# Nanobody edits at the interface with ferrous iron transport protein A

Target, ferrous iron transport protein A from Pasteurellaceae (possibly one domain of it): MQPISLLELKKGQSAVINSILHNPEFGSLDSTVTRRLRDLGFCEKTAITVIAHGFLGSPLAVRLANGAQFSLRAQEAAKIQCCRG

Starting nanobody (VHH) binder: QVQLQESGGGLVQAGGSLRLSCAASGSIFRILITDWDRQAPGKQRELVATIRIDGRTDYADSVKGRFTISRDNAKNTVYLQMNSLKPEDTAVYYCNAPIKLSSGQVLNYWGQGTQVTVSS

Folding the sequences together gives this model.
Amino acid sequence: MQPISLLELKKGQSAVINSILHNPEFGSLDSTVTRRLRDLGFCEKTAITVIAHGFLGSPLAVRLANGAQFSLRAQEAAKIQCCRG
Amino acid sequence: QVQLQESGGGLVQAGGSLRLSCAASGSIFRILITDWDRQAPGKQRELVATIRIDGRTDYADSVKGRFTISRDNAKNTVYLQMNSLKPEDTAVYYCNAPIKLSSGQVLNYWGQGTQVTVSS
Repeated sequence: MQPISLLELKKGQSAVINSILHNPEFGSLDSTVTRRLRDLGFCEKTAITVIAHGFLGSPLAVRLANGAQFSLRAQEAAKIQCCRG
Repeated sequence: QVQLQESGGGLVQAGGSLRLSCAASGSIFRILITDWDRQAPGKQRELVATIRIDGRTDYADSVKGRFTISRDNAKNTVYLQMNSLKPEDTAVYYCNAPIKLSSGQVLNYWGQGTQVTVSS
């Protein structure tokens, strides 16, 4: 089964994080963004739920399995590859 | 309730400087990271600068060497010093932070934004 981007999940849908990909839009910040996502709990095999989509470049709201809630930039969400579960 | 409030925006000529502030208030256990983002009209919000709890900083390529993020823990305030401003720096600037509450829950907070306009 091929992973999909976190951005492709609709409000209320859940998935399991498969990997975090490089995003050239971040330039030299990309490795920092990847590390901070992992430090915040965005790790492989972690369940993630989309709470709400932002309007016109607004952040995506998500919840991790441990209850933590985050507002992710579209460019951050694009890095997160998920398997639908 | 936790609030983040930006201030310090305004109109400045190209080559000028501004210092933005992001003051955090409310029942905060720990601020994990504080970021400055910006959003120009019709564009997506972009990460500009970040400061971690241990004080390490990083910047977007477009602002390296011109912008400096710093923190005053006594005031629960994070600053963005913007030097050598260019018209392309014109945007609404937002601070945001994932914050750990006493409940153990982590929630992400955003400020309302402050306008920066750089004239040529």

The target site includes a helical surface bearing Leu29, Thr32, Arg35, Arg36, Asp39 and Leu40, a strand from Gly67 to Ser71, and Arg73 in a loop. Residues are numbered sequentially along each chain, not by an antibody scheme. All structures and binding effects here come from computation rather than experiment. Each round edits the running best, initially the starting binder.

## The CDR1 contact patch

Round 1 tests p.Asp35Arg, at a binder aspartate that forms salt bridges with target Arg36 and Arg73. Predicted binding deteriorates sharply versus the running best. The variant has no reliable bound arrangement, probably because the edit removes the arginines' acidic partner and puts a like charge beside them.

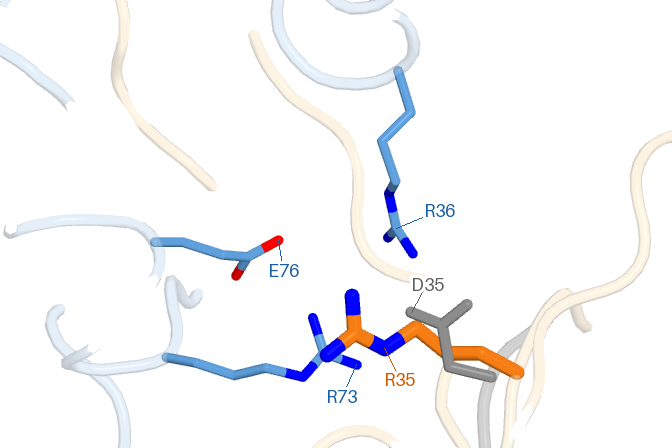
The p.Asp35Arg variant laid onto the earlier pose, with the old side chain gray, the new one orange, and target Arg36, Arg73 and Glu76 blue. Each close-up shows one of several predicted models, with close polar atoms joined by dashes; the text follows the consensus of the predictions, so the two can differ.

Round 2, p.Ile33Ala, shortens a side chain that rests against target Arg36 and Leu40. The predicted advantage goes to the variant, which becomes the running best. Ala33 makes no lasting target contact, and binder Pro98 loses its packing against target Phe70. These losses do not explain the gain, although a smaller residue may let its neighbors settle more comfortably.

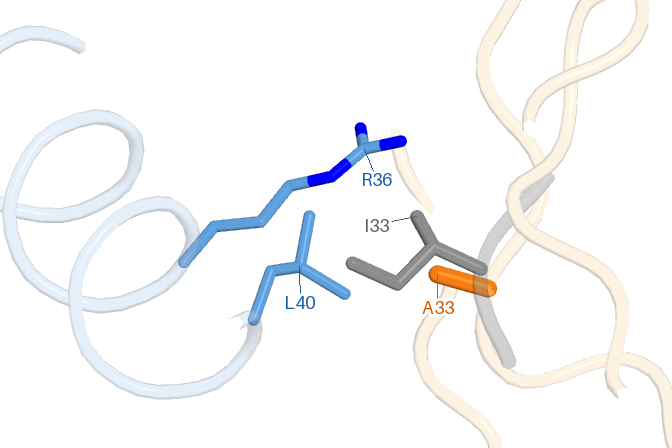
Close-up of p.Ile33Ala with target Arg36 and Leu40.

Round 3 introduces p.Leu32Val, where the binder's leucine only grazes target Leu40. In the modelled complex, this variant is predicted to bind less favorably than the running best. Valine makes the same marginal contact, but binder Trp110 stops packing against target Arg73. The cost may be indirect, arising from the way leucine supports the binder's own structure.

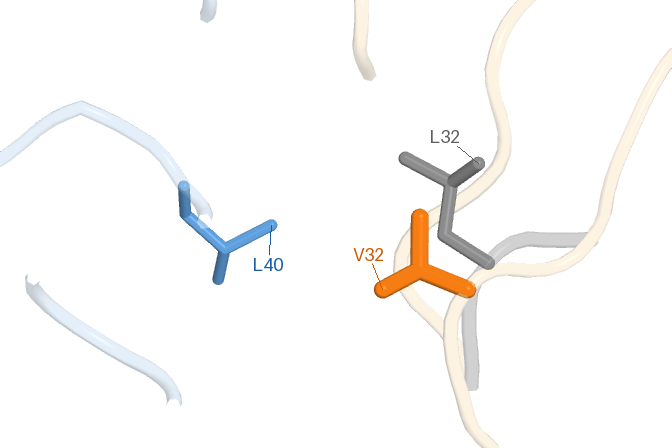
Close-up of p.Leu32Val with target Leu40.

Round 4, p.Asp35Gly, removes the side chain that pairs with target Arg36 and Arg73. Computed binding deteriorates relative to the running best. The binder adopts a different pose, with Gly35 just brushing target Pro24. Glycine adds neither bulk nor charge, so losing the aspartate appears costly in itself.

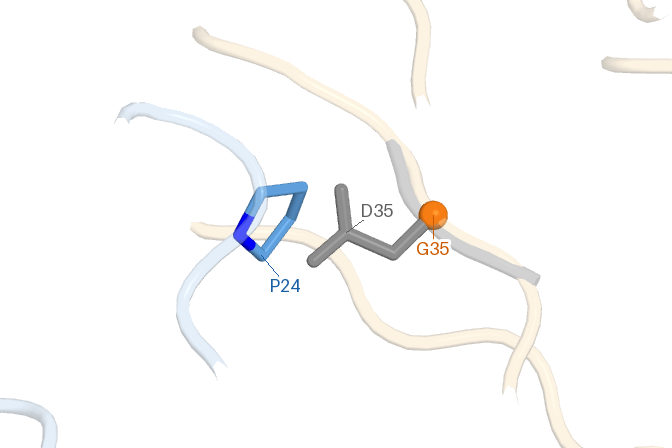
Close-up of p.Asp35Gly with target Pro24, the old binder laid onto the new pose.

Round 5 replaces the same arginine-paired aspartate through p.Asp35Tyr. The running best holds a large predicted advantage. No dependable pose emerges for the variant. An aromatic ring can stack against arginine, but it cannot balance the charge and may be too large for this spot.

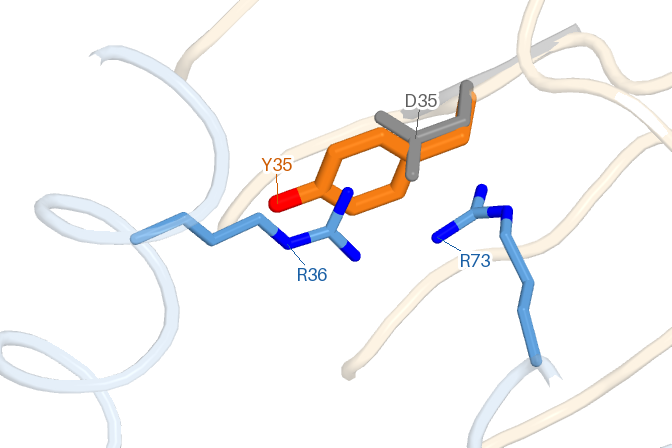
The p.Asp35Tyr variant laid onto the earlier pose, with target Arg36 and Arg73.

## The CDR3 base and the CDR2 rim

Round 6 tests p.Asn96Arg, at a CDR3 residue in slight contact with target Arg73. The variant is predicted to bind far less favorably than the running best, and its placement on the target is uncertain. A long, positive side chain probably crowds and repels the nearby target arginines.

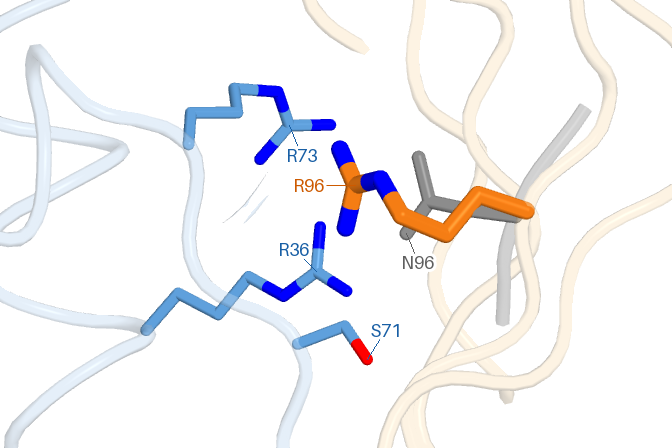
The p.Asn96Arg variant laid onto the earlier pose, with target Arg36, Ser71 and Arg73.

Round 7, p.Tyr59Trp, enlarges a CDR2 ring that skims target Ser28 and Leu29. Predicted binding holds steady, and the running best is retained. Tryptophan touches the same residues just as lightly, suggesting that its extra surface finds little to pack against.

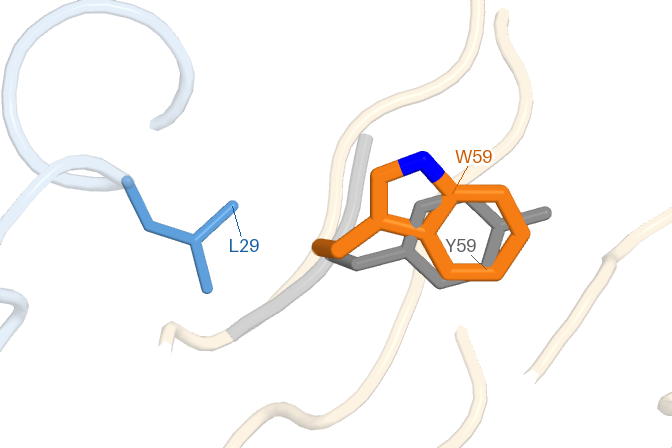
Close-up of p.Tyr59Trp with target Leu29.

Round 8, p.Arg56Glu, reverses the charge of a CDR2 residue with no persistent target contact. The computed comparison with the running best is a tie, so the edit is not kept. Glu56 forms a salt bridge with target Arg35, and binder Arg52 now packs against that arginine. Water may compete well enough at this edge to make the ion pair worth little.

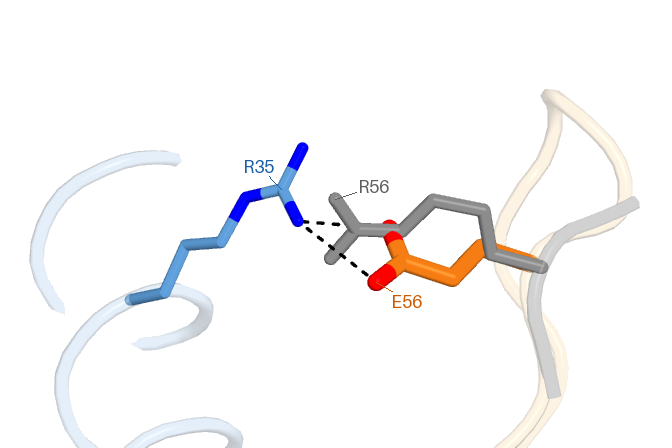
Close-up of p.Arg56Glu with target Arg35.

## CDR3 along the target strand

Round 9 introduces p.Val106Lys. The binder's valine packs against target Phe70 and forms a backbone-to-backbone hydrogen bond with target Gln69. In complex with the target, the variant is predicted to bind more favorably than the running best, which it replaces. Lys106 keeps the backbone bond but loses the Phe70 packing, while binder Asn108 loses its own backbone bond to Gln69. The contacts offer no clear reason for the improvement.

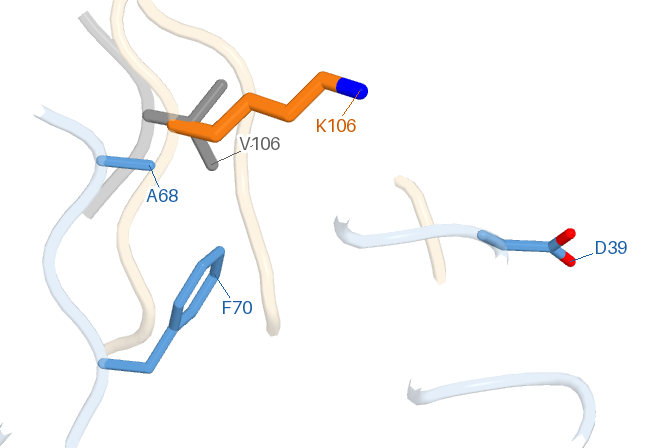
Close-up of p.Val106Lys with target Asp39, Ala68 and Phe70.

Round 10, p.Leu107Ser, changes the adjacent binder residue, which lies against target Gln69. Predicted binding improves over the running best, and the edit is carried forward. Ser107 hydrogen-bonds to the Gln69 backbone. Binder Lys106 trades its backbone bond with Gln69 for a hydrogen bond to the backbone of target Asp39, and binder Gln105 gives up a bond to the target Gly67 backbone while packing against target Ala68. A small hydroxyl-bearing residue plausibly suits the polar strand edge better than leucine, though the loop's rearrangement may also contribute.

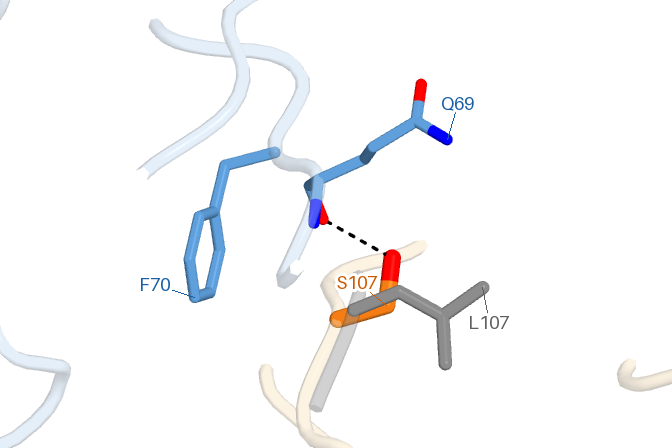
Close-up of p.Leu107Ser with target Gln69 and Phe70.

## CDR2 and CDR1 against the helical surface

Round 11 tests p.Asp58Ser, at a CDR2 aspartate that packs against target Leu29 and hydrogen-bonds to target Thr32. Neither the variant nor the running best has a predicted advantage, so the edit is set aside. Serine scarcely reaches either residue, which suggests that the aspartate's contacts contribute little overall.

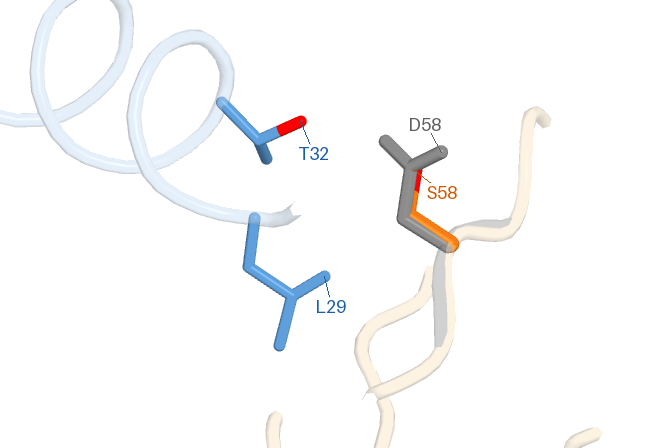
Close-up of p.Asp58Ser with target Leu29 and Thr32.

Round 12, p.Asp58Leu, puts a hydrophobic residue in place of that same partner of target Leu29 and Thr32. From the modelled complex, the variant is expected to bind about as favorably as the running best, which stays. Leu58 packs against Thr32 without the hydrogen bond, and binder Lys106 gains packing with target Leu40. Acidic, small polar and hydrophobic residues all seem acceptable at position 58.

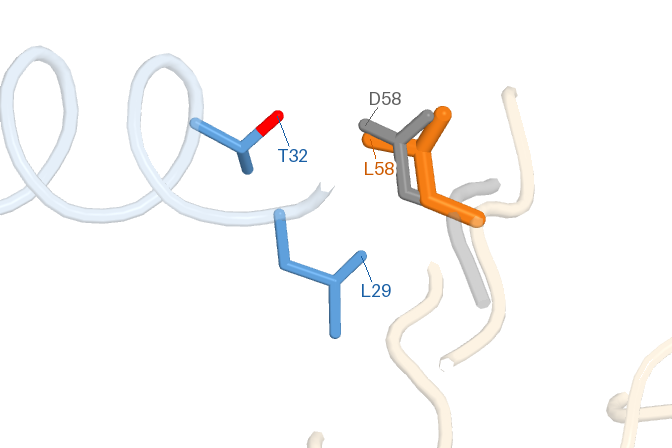
Close-up of p.Asp58Leu with target Leu29 and Thr32.

Round 13 repeats p.Arg56Glu on the present running best, where binder Arg56 lies close to the like charge of target Arg35. Computed binding holds steady, and the edit is not adopted. Glu56 again forms a salt bridge with Arg35. Binder Arg52 gains packing against Arg35 and a salt bridge with target Asp39, while binder Leu47 loses its packing against target Phe26. The changes may offset one another, or charge pairing at this rim may simply count for little.

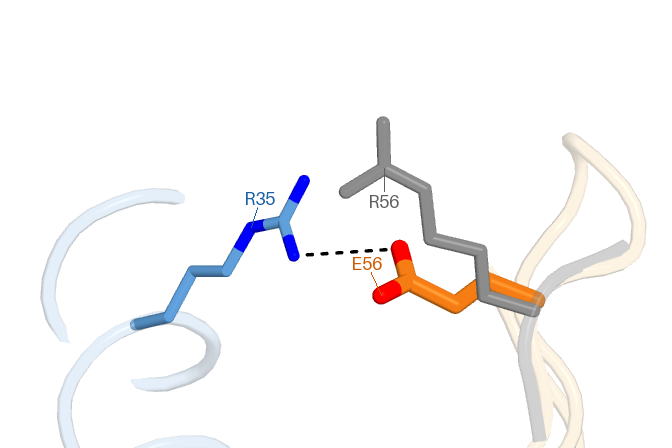
Close-up of p.Arg56Glu with target Arg35.

Round 14 returns to CDR1 with p.Asp35Lys, replacing the salt-bridge partner of target Arg36 and Arg73. The prediction favors the running best by a wide margin. The variant cannot be placed with confidence. As with arginine here, the likely cause is loss of the acidic group, compounded by repulsion.

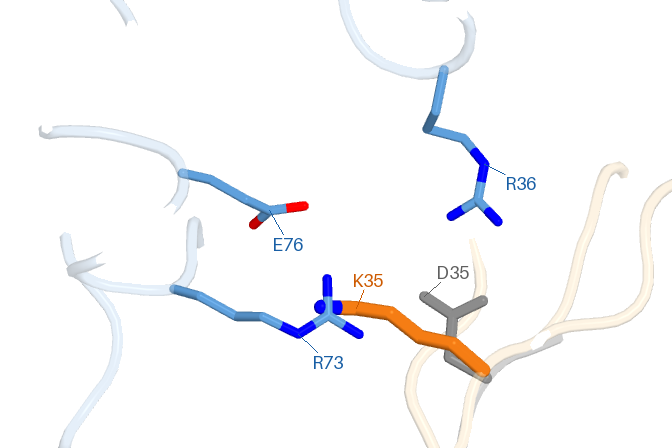
The p.Asp35Lys variant laid onto the earlier pose, with target Arg36, Arg73 and Glu76.

Round 15, p.Thr50Phe, alters a CDR2 threonine that hydrogen-bonds to target Arg36. The variant is predicted to bind less favorably than the running best. Phe50 packs against target Leu29 and Thr32 but cannot supply that hydrogen bond. The new packing apparently fails to make up for the arginine's lost polar partner.

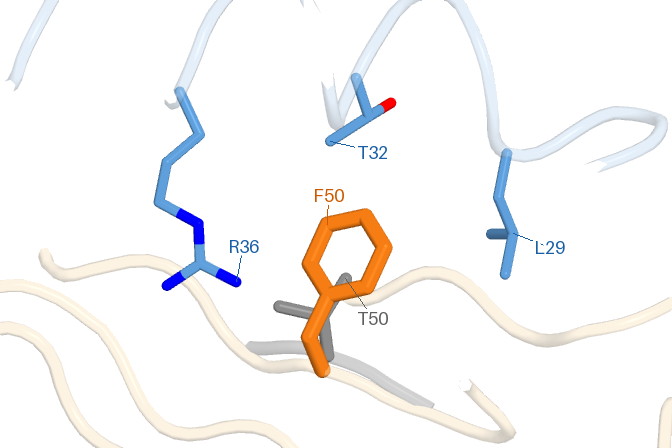
Close-up of p.Thr50Phe with target Leu29, Thr32 and Arg36.

Round 16 tests p.Asp35Pro, again at the binder residue that bridges target Arg36 and Arg73. Predicted binding deteriorates greatly versus the running best, with no trustworthy pose. Like every other replacement here, proline lacks the negative charge, and its ring may also distort the binder's backbone.

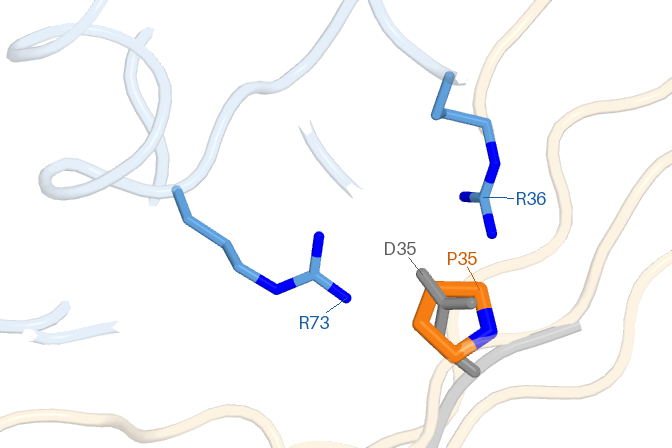
The p.Asp35Pro variant laid onto the earlier pose, with target Arg36 and Arg73.

## The interface as a whole

The best design carries p.Ile33Ala + p.Val106Lys + p.Leu107Ser. It is predicted to bind far better than the starting nanobody, with a confidently modelled interface.

Its sequence: QVQLQESGGGLVQAGGSLRLSCAASGSIFRILATDWDRQAPGKQRELVATIRIDGRTDYADSVKGRFTISRDNAKNTVYLQMNSLKPEDTAVYYCNAPIKLSSGQKSNYWGQGTQVTVSS

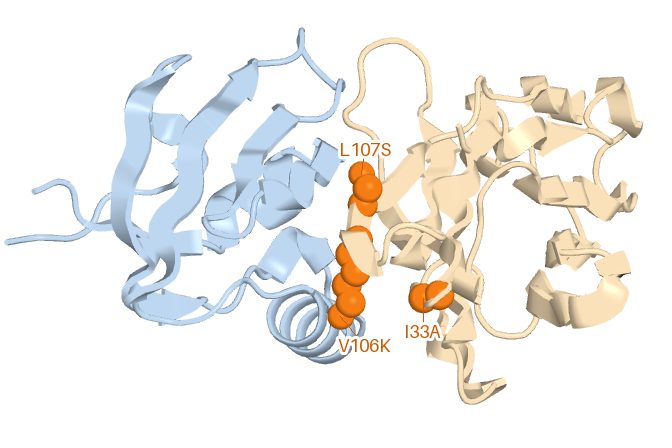
The whole final complex, with the target pale blue, the binder pale orange, and side chains that differ from the start as orange spheres.

The predictions chiefly favor acidic and polar partners for target Arg36 and Arg73. Binder Asp35 pairs with both and tolerates none of the replacements tried. Binder Asp37, never edited, also pairs with Arg73, and Thr50 offers Arg36 a hydrogen bond. Nonpolar contacts surround this center: binder Leu47 meets target Phe26 and Leu29, Pro98 meets target Leu40, and Trp110 meets target Pro59, although these binder positions are also untested.

Along the target strand, the predictions favor a small polar residue at binder position 107 to meet the Gln69 backbone. They also prefer lysine to valine at 106, where it ends up against target Phe70 and the Asp39 backbone. In CDR1 they prefer alanine to isoleucine at 33 and leucine to valine at 32, for reasons the contacts leave unclear. Binder positions 56, 58 and 59 accept the changes tried, and even a new salt bridge to target Arg35 brings no computed gain. The predictions argue against removing the binder's acid at 35, placing positive charge at 35 or 96, and exchanging the hydroxyl at 50 for a bulky hydrophobic ring.